Reshaping a minibinder interface against RuvC

The starting design is a 77-residue minibinder that lays its first and third helices against RuvC from Alphaproteobacteria, an enzyme that cuts four-way DNA junctions.

Target sequence: MQNVTRIIGIDPGLQRTGWGVIDIMGQNMKFVSSGTISSTVKTSLAFRLRKLYEELTHVVKTWHPEQAAVEEVFVNKDAVATLKLGQARAIALLVPAIEGLPVSEYAPNTIKKSIIGVGHGEKQQIHKMLPILMPGVKFSGSDAADALAIALCHAYHVTSGYYKILMKN

Starting binder sequence: DEEEEEEAREVYWANVYLRRMEEYFRKIAPQISRELAEEIREALRKLRDAKDLESMREWRVEAFRLLVEATDKIEAQ

Predicted complex (target, then binder):
């Protein structure tokens, strides 16, 4: 009767890309899986991008999410770091798009506010909130935790239950 | 009206998070001091009973802070 919406959140990075998959059914938020895709600077850029593409594609084909969410990047003063993040981000957008998923993007402050309720606070607080909000959640490292937070932020923005509150008035 | 929609979304999700926090609290309550458990119970009750957005936001943040403190204490044992 109730539909389950499966969401993948992706925290892009060339060295480490986090991913997290959750299910939303009404007010229930359920952890499905999470992980990190890694590559070393000792291999060529082309190989690193291929590895990210192949492994992220495998994640999408394994868990069959219906919607994808990716964190927006901030341009910083380090041009090389900004370029590398952009390259990883392009793969993070491309993979779900190729698989036919709608892809949404969220700014870091938007993600933080959707979970904590205020725009200030530490990322470490978000990671501590995940086990409180999703029983049984498992993540290894901060990249997977950040990806789960991105997925929750997406759930916050696509859930339509709040229309009942609007109609009450 | 975009502001009304965002406020409604905020109320909806505060209630979703309240349910999660209450379930989590029931699980951890036997593992913490009675004093801390009463502080958490009171914060959750105030969040549930909040009548305006400002109160809702304040008690949401306070309930979360207390639950993180409780979790940290359990992990330190």

Along the binder's first helix, Arg9, Tyr12 and Trp13 gather around target Tyr156, Thr159 and Tyr162, while Tyr17, Arg20 and Tyr24 extend the interface to target Ile132 and Leu133. From the third helix, Phe64 meets target Met129, and Asp72 forms a salt bridge with target Lys128. Every structure and binding outcome here comes from computation, with no experimental measurement behind it. Each variant is built on, and compared with, the best design so far, called the template.

The first variant swaps arginine 9 to glutamine, and computed binding goes down. Arginine lies against target Tyr156 and Tyr162, whereas glutamine keeps Tyr156 but trades Tyr162 for Ser160. The shorter, neutral side chain probably cannot span the aromatic rings as arginine does.

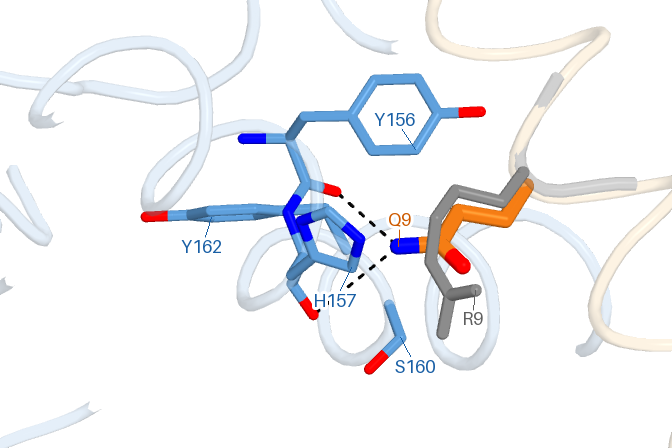
Arginine 9 (gray) to glutamine (orange), with target Tyr156, His157, Ser160 and Tyr162 in blue. These views use one predicted model apiece and draw its polar contacts as dashes; the text counts only contacts that most of the models share.

Changing tyrosine 24 to lysine is expected to reduce affinity. Either residue touches target Ile132, but in the variant, binder Leu67 loses its own contact with that isoleucine. The broad ring may organize this nonpolar cluster better than a flexible, charged chain.

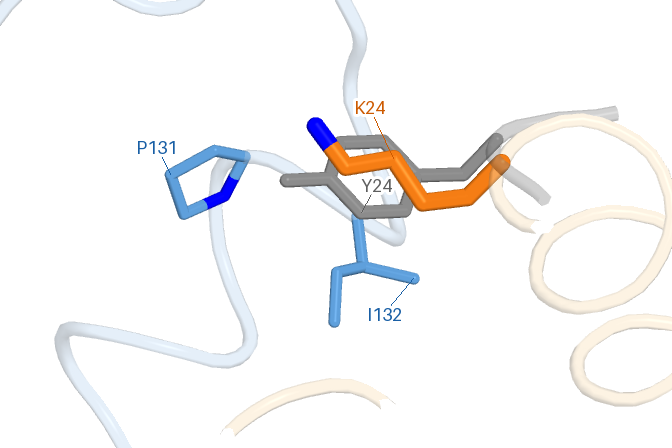
Tyrosine 24 to lysine, beside target Pro131 and Ile132.

The next variant combines glutamate 6 to tryptophan, tyrosine 12 to proline and phenylalanine 64 to aspartate. Computed binding falls sharply, and the binder cannot be placed reliably on the target. In the template, Glu6 hydrogen-bonds to target Tyr156, Tyr12 covers a patch including target Gln27 and Thr159, and Phe64 rests on target Met129. Proline tends to break helices and aspartate is costly to bury, but the effects of these swaps cannot be separated.

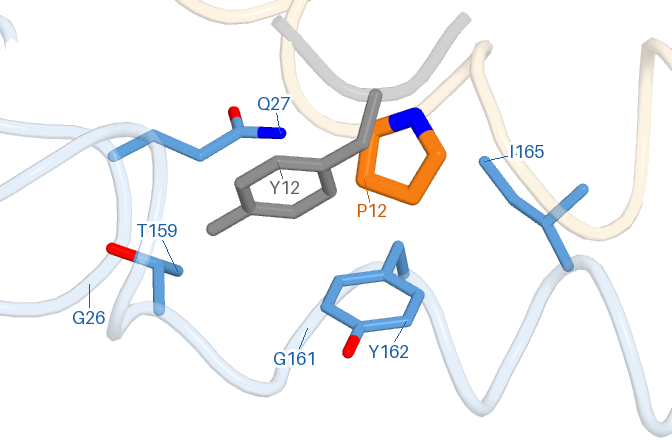
Tyrosine 12 to proline, overlaid on the template's pose near target Gln27, Thr159 and Tyr162.

With alanine 8 to leucine, arginine 9 to lysine and glutamate 10 to glutamine, computed binding goes down. The small Ala8 nestles against target Tyr162, Ile165 and Leu166, while leucine only grazes Tyr163. Lys9 keeps target Tyr156 and hydrogen-bonds to His157 but loses Tyr162, and position 10 stays marginal. Keeping a positive charge at position 9 is not enough in this combination.

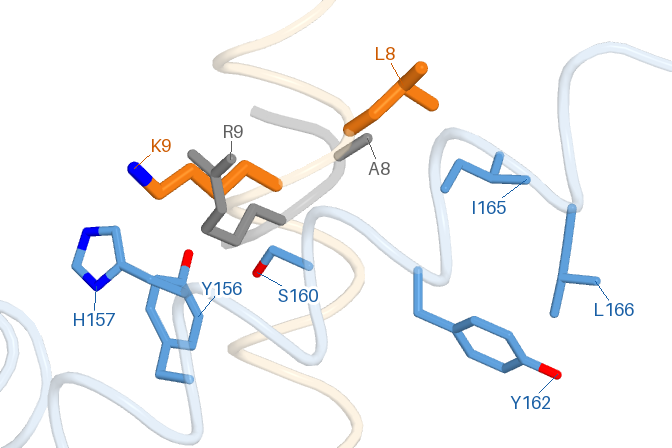
Arginine 9 to lysine and alanine 8 to leucine, near target Tyr156, His157, Tyr162 and Leu166.

Swapping arginine 9 to alanine is expected to reduce affinity. The remaining methyl group scarcely reaches target Tyr156 and misses Tyr162, a loss that a new contact between binder Met21 and target Met129 does not offset. Reach appears to be part of what arginine supplies.

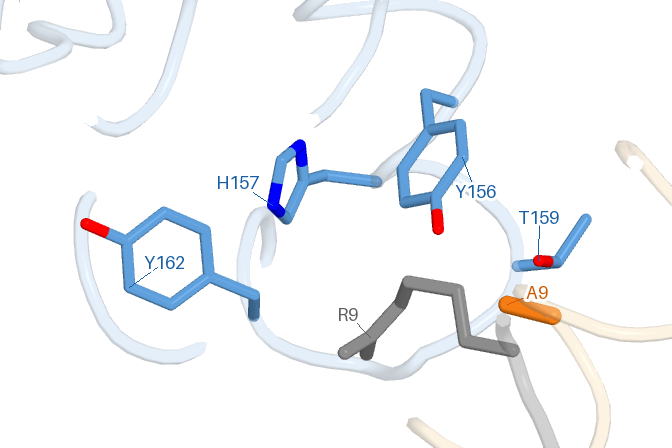
Arginine 9 to alanine, with target Tyr156, His157, Thr159 and Tyr162.

On the third helix, arginine 60 to glutamate leaves computed binding essentially unchanged. A hydrogen bond to the backbone of target Ser114 gives way to a glancing contact with Ile115. Since even a charge reversal is tolerated, that bond probably contributes little. The starting design remains the template.

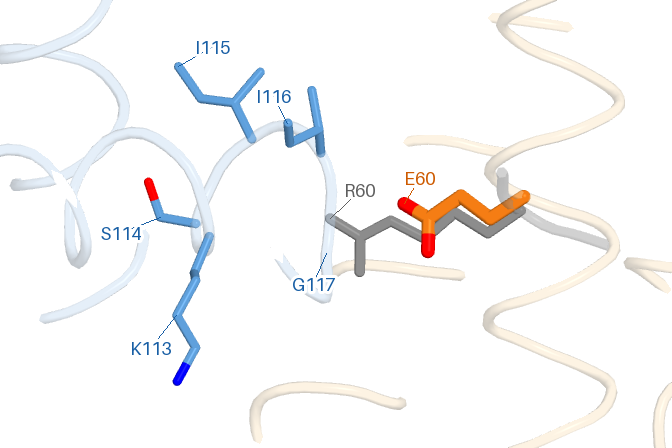
Arginine 60 to glutamate, alongside target Lys113 through Gly117.

Another variant carries glutamate 4 to tyrosine, tyrosine 17 to phenylalanine and leucine 67 to tyrosine, and is expected to reduce affinity greatly. Tyr17 contacts target Met29, Ile115 and Leu133 and hydrogen-bonds to the Ser114 backbone; phenylalanine, lacking the hydroxyl, meets Met129 instead. Tyr67 still touches target Ile132, and Tyr4 finds no lasting partner. The whole binder shifts, and its Trp13 leaves target Met29 and Ala155. Either the missing hydroxyl or the added bulk at position 67 could contribute.

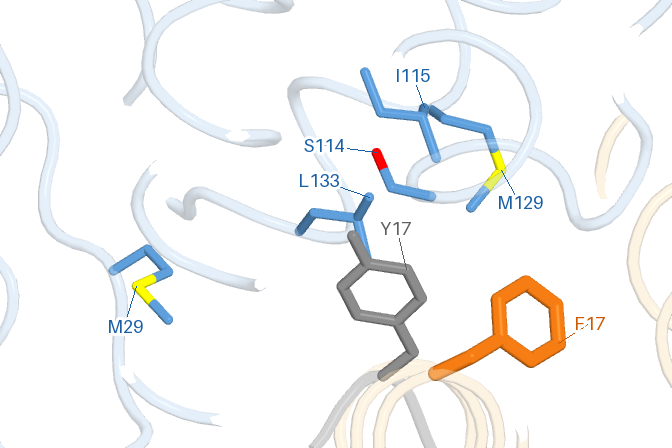
Tyrosine 17 to phenylalanine, among target Met29, Ser114, Ile115, Met129 and Leu133.

When the swap is phenylalanine 64 to leucine, computed binding goes up. The ring contacts only target Met129, but leucine reaches Ile132 and Leu133 as well. Elsewhere, binder Trp13 gains target Leu152, and binder Tyr12 and Arg60 gain hydrogen bonds to the target backbone. A smaller, branched side chain seems to fit this hydrophobic patch more closely than a flat ring. Leu64 enters the template.

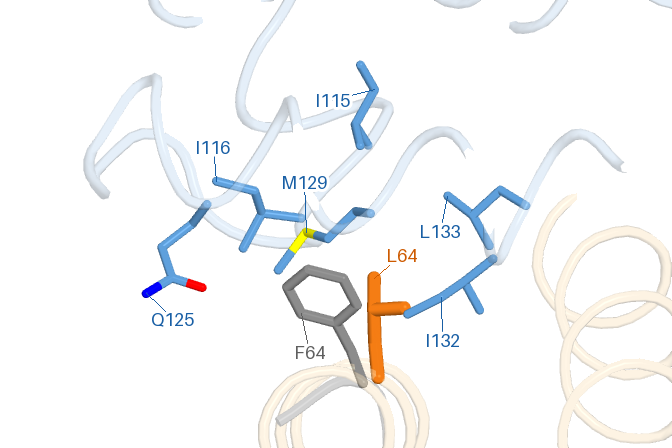
Phenylalanine 64 to leucine, with target Met129, Ile132 and Leu133.

One position along, arginine 65 to phenylalanine is expected to enhance affinity. Arginine has no stable contact with the target, whereas phenylalanine settles against Ile116, Gln125 and Met129. The gain plausibly comes from burying more nonpolar surface beside binder Leu64, though the start of the first helix also picks up contacts with target Tyr162 and Leu166. The template now carries Leu64 and Phe65.

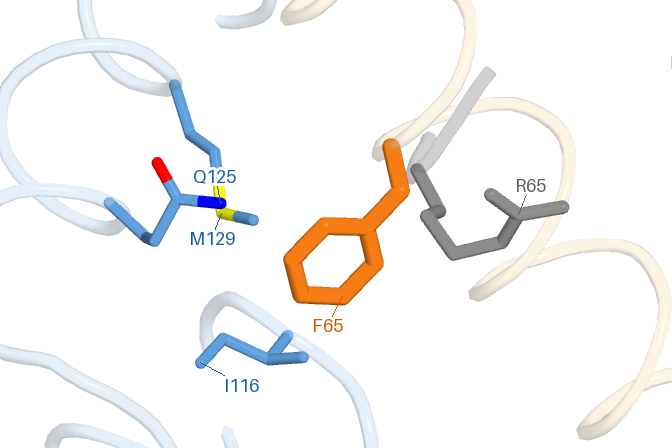
Arginine 65 to phenylalanine, with target Ile116, Gln125 and Met129.

Changing tryptophan 13 to phenylalanine sends computed binding down steeply. Tryptophan sits among target Met29, Leu152, Ala155, Tyr156 and Thr159 and hydrogen-bonds to the Tyr156 backbone. Phenylalanine touches just Ser114 and Tyr156, and neighboring contacts rearrange. The site likely needs the size of the indole ring, its hydrogen-bond donor, or both.

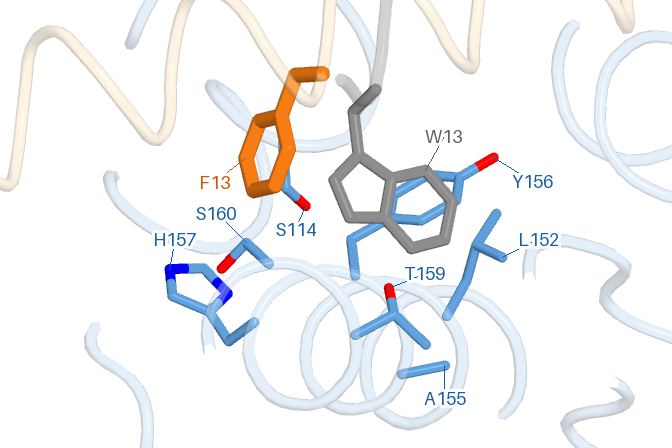
Tryptophan 13 to phenylalanine, among target Ser114, Leu152, Ala155, Tyr156 and Thr159.

Together, glutamate 5 to aspartate, alanine 8 to proline and phenylalanine 65 to leucine are expected to reduce affinity. Asp5 loses glutamate's hydrogen bond to target Tyr162, and Pro8 meets target Tyr163 and Lys164 in place of Tyr162 and Leu166. Leu65 merely brushes target Met129, giving up Ile116 and Gln125. Lost packing and a proline-strained helix are both possible causes.

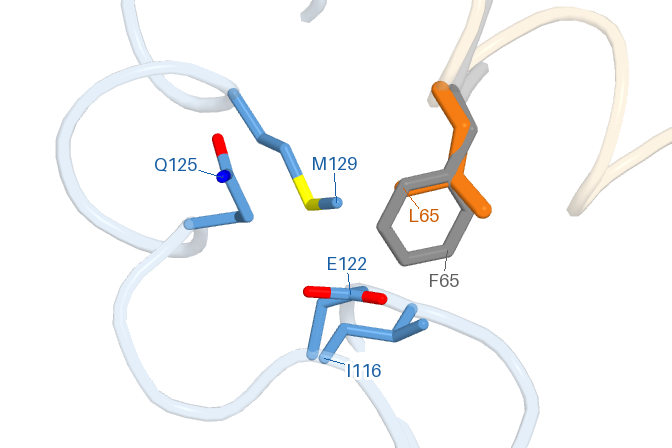
Phenylalanine 65 to leucine, near target Ile116, Gln125 and Met129.

After a swap of tyrosine 24 to methionine, computed binding goes down. Methionine still rests on target Ile132, so the local contacts do not explain the result, although distant ones with target Tyr162 and Leu166 disappear. Taken with the lysine variant, this suggests a preference for a rigid ring over a flexible chain, charged or not.

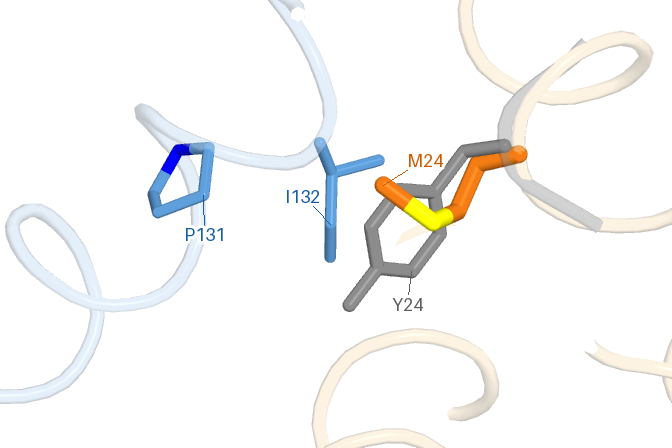
Tyrosine 24 to methionine, beside target Pro131 and Ile132.

Turning tyrosine 12 to aspartate is expected to reduce affinity. Tyrosine spreads over target Gln27, Thr159, Gly161, Tyr162 and Ile165, while aspartate makes only faint contact with Gln27. A short, charged group that prefers water is probably a poor cover for this surface.

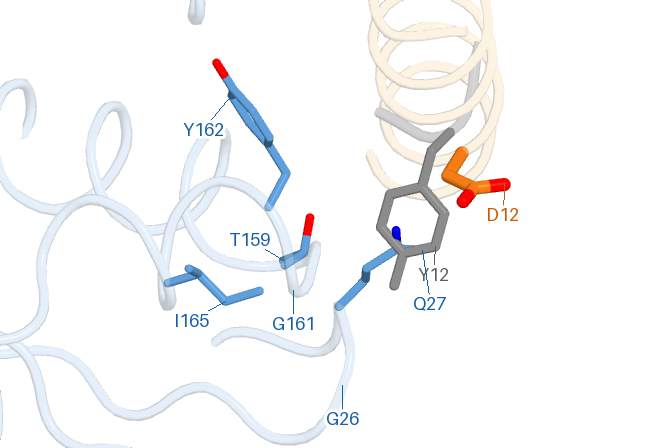
Tyrosine 12 to aspartate, with target Gln27, Thr159, Gly161, Tyr162 and Ile165.

With valine 68 to tryptophan, computed binding drops by a wide margin. Valine lies against target Lys128 and Met129; tryptophan keeps Lys128 but exchanges Met129 for Gln125. Contacts also change far away on the binder's first helix, suggesting that the bulky ring disturbs how the helices are seated.

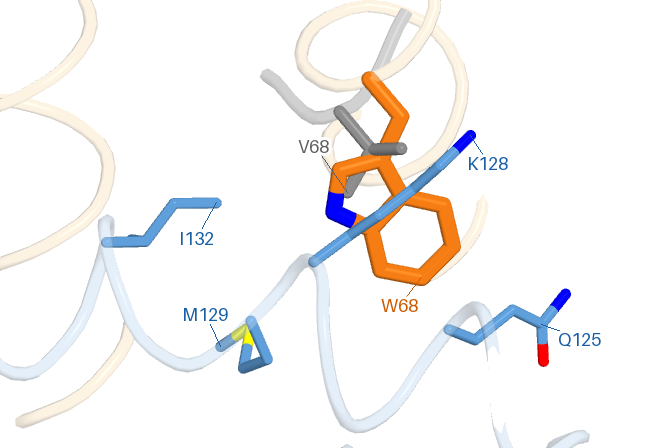
Valine 68 to tryptophan, near target Gln125, Lys128, Met129 and Ile132.

A variant joining tyrosine 12 to isoleucine, valine 16 to isoleucine and arginine 20 to tyrosine is expected to enhance affinity. Ile12 retains target Gln27 and Thr159 and adds Lys164, while giving up Gly161, Tyr162 and Ile165. Ile16 touches target Gln27, as valine does. Tyr20 keeps target Leu133 and Pro135, adds packing against Met29, and hydrogen-bonds to the Met29 backbone instead of Asn28. That pairing of ring and hydroxyl may help, but no swap is tested alone, and all three enter the template. Binder Glu4 and Ala8 lose contact with target Leu166 here, so that contact appears dispensable.

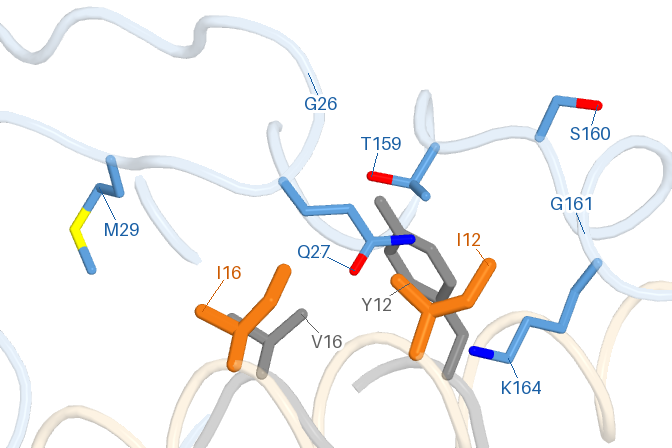
Tyrosine 12 to isoleucine and valine 16 to isoleucine, with target Gln27, Met29, Thr159 and Lys164.

On this template, arginine 9 to leucine brings computed binding down. Arginine now lies along target Tyr156 and hydrogen-bonds to the backbones of Tyr156 and Thr159. Leucine touches Thr159 and Ser160, but its side chain cannot form such bonds, and binder Glu6 also loses its hold on target Tyr156. Arginine's combination of length and a flat, hydrogen-bonding tip may be what every replacement lacks.

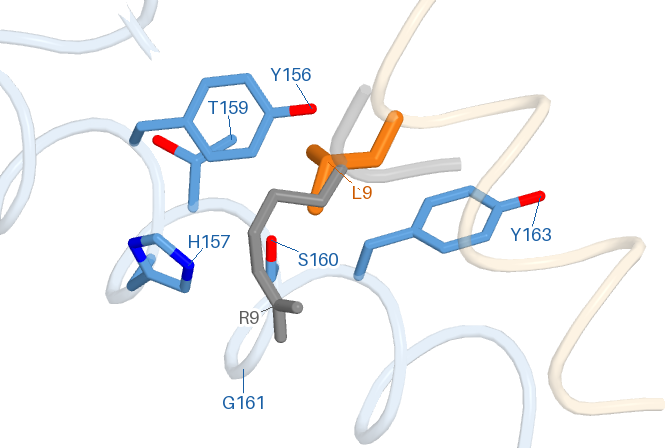
Arginine 9 to leucine, near target Tyr156, Thr159 and Ser160.

The best design overall therefore differs from the start by Ile12, Ile16, Tyr20, Leu64 and Phe65. Its computed binding is far higher, and its interface is predicted with confidence.

Final binder sequence: DEEEEEEAREVIWANIYLRYMEEYFRKIAPQISRELAEEIREALRKLRDAKDLESMREWRVEALFLLVEATDKIEAQ

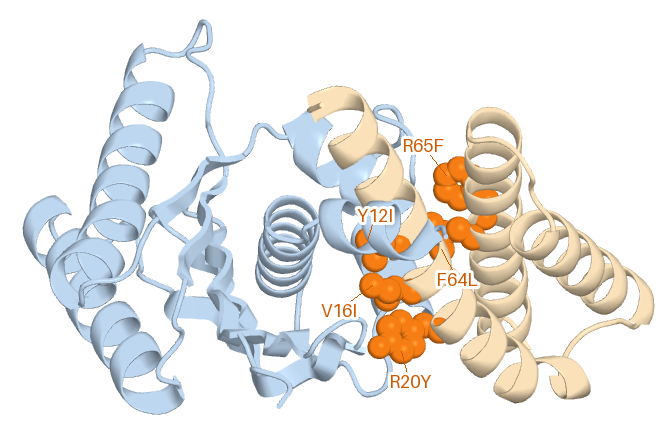
The final complex, with the target pale blue, the binder pale orange and side chains that differ from the start as orange spheres.

Against this target, the predictions favor a binder that holds two regions. Around target Tyr156 and Thr159, they call for tryptophan at binder position 13 and arginine at 9, both combining packing with hydrogen bonds. Around target Met129, Ile132 and Leu133, they call for side chains that match the nonpolar surface in shape: branched leucine at 64, aromatic phenylalanine at 65, compact valine at 68 and a tyrosine ring at 24. Binder Ile12, Ile16 and Tyr20 are favored as a set near target Gln27 and Met29. Tyr17 is prudent to keep, although its replacement is never tested alone, while position 60 tolerates a charge reversal.

The predictions argue most clearly against shrinking Trp13 or putting a bulky ring at 68, and also against shortening Arg9, placing aspartate at 12 or using a flexible chain at 24. Proline in the first helix and aspartate at 64 look unfavorable too, though that evidence comes only from combined swaps.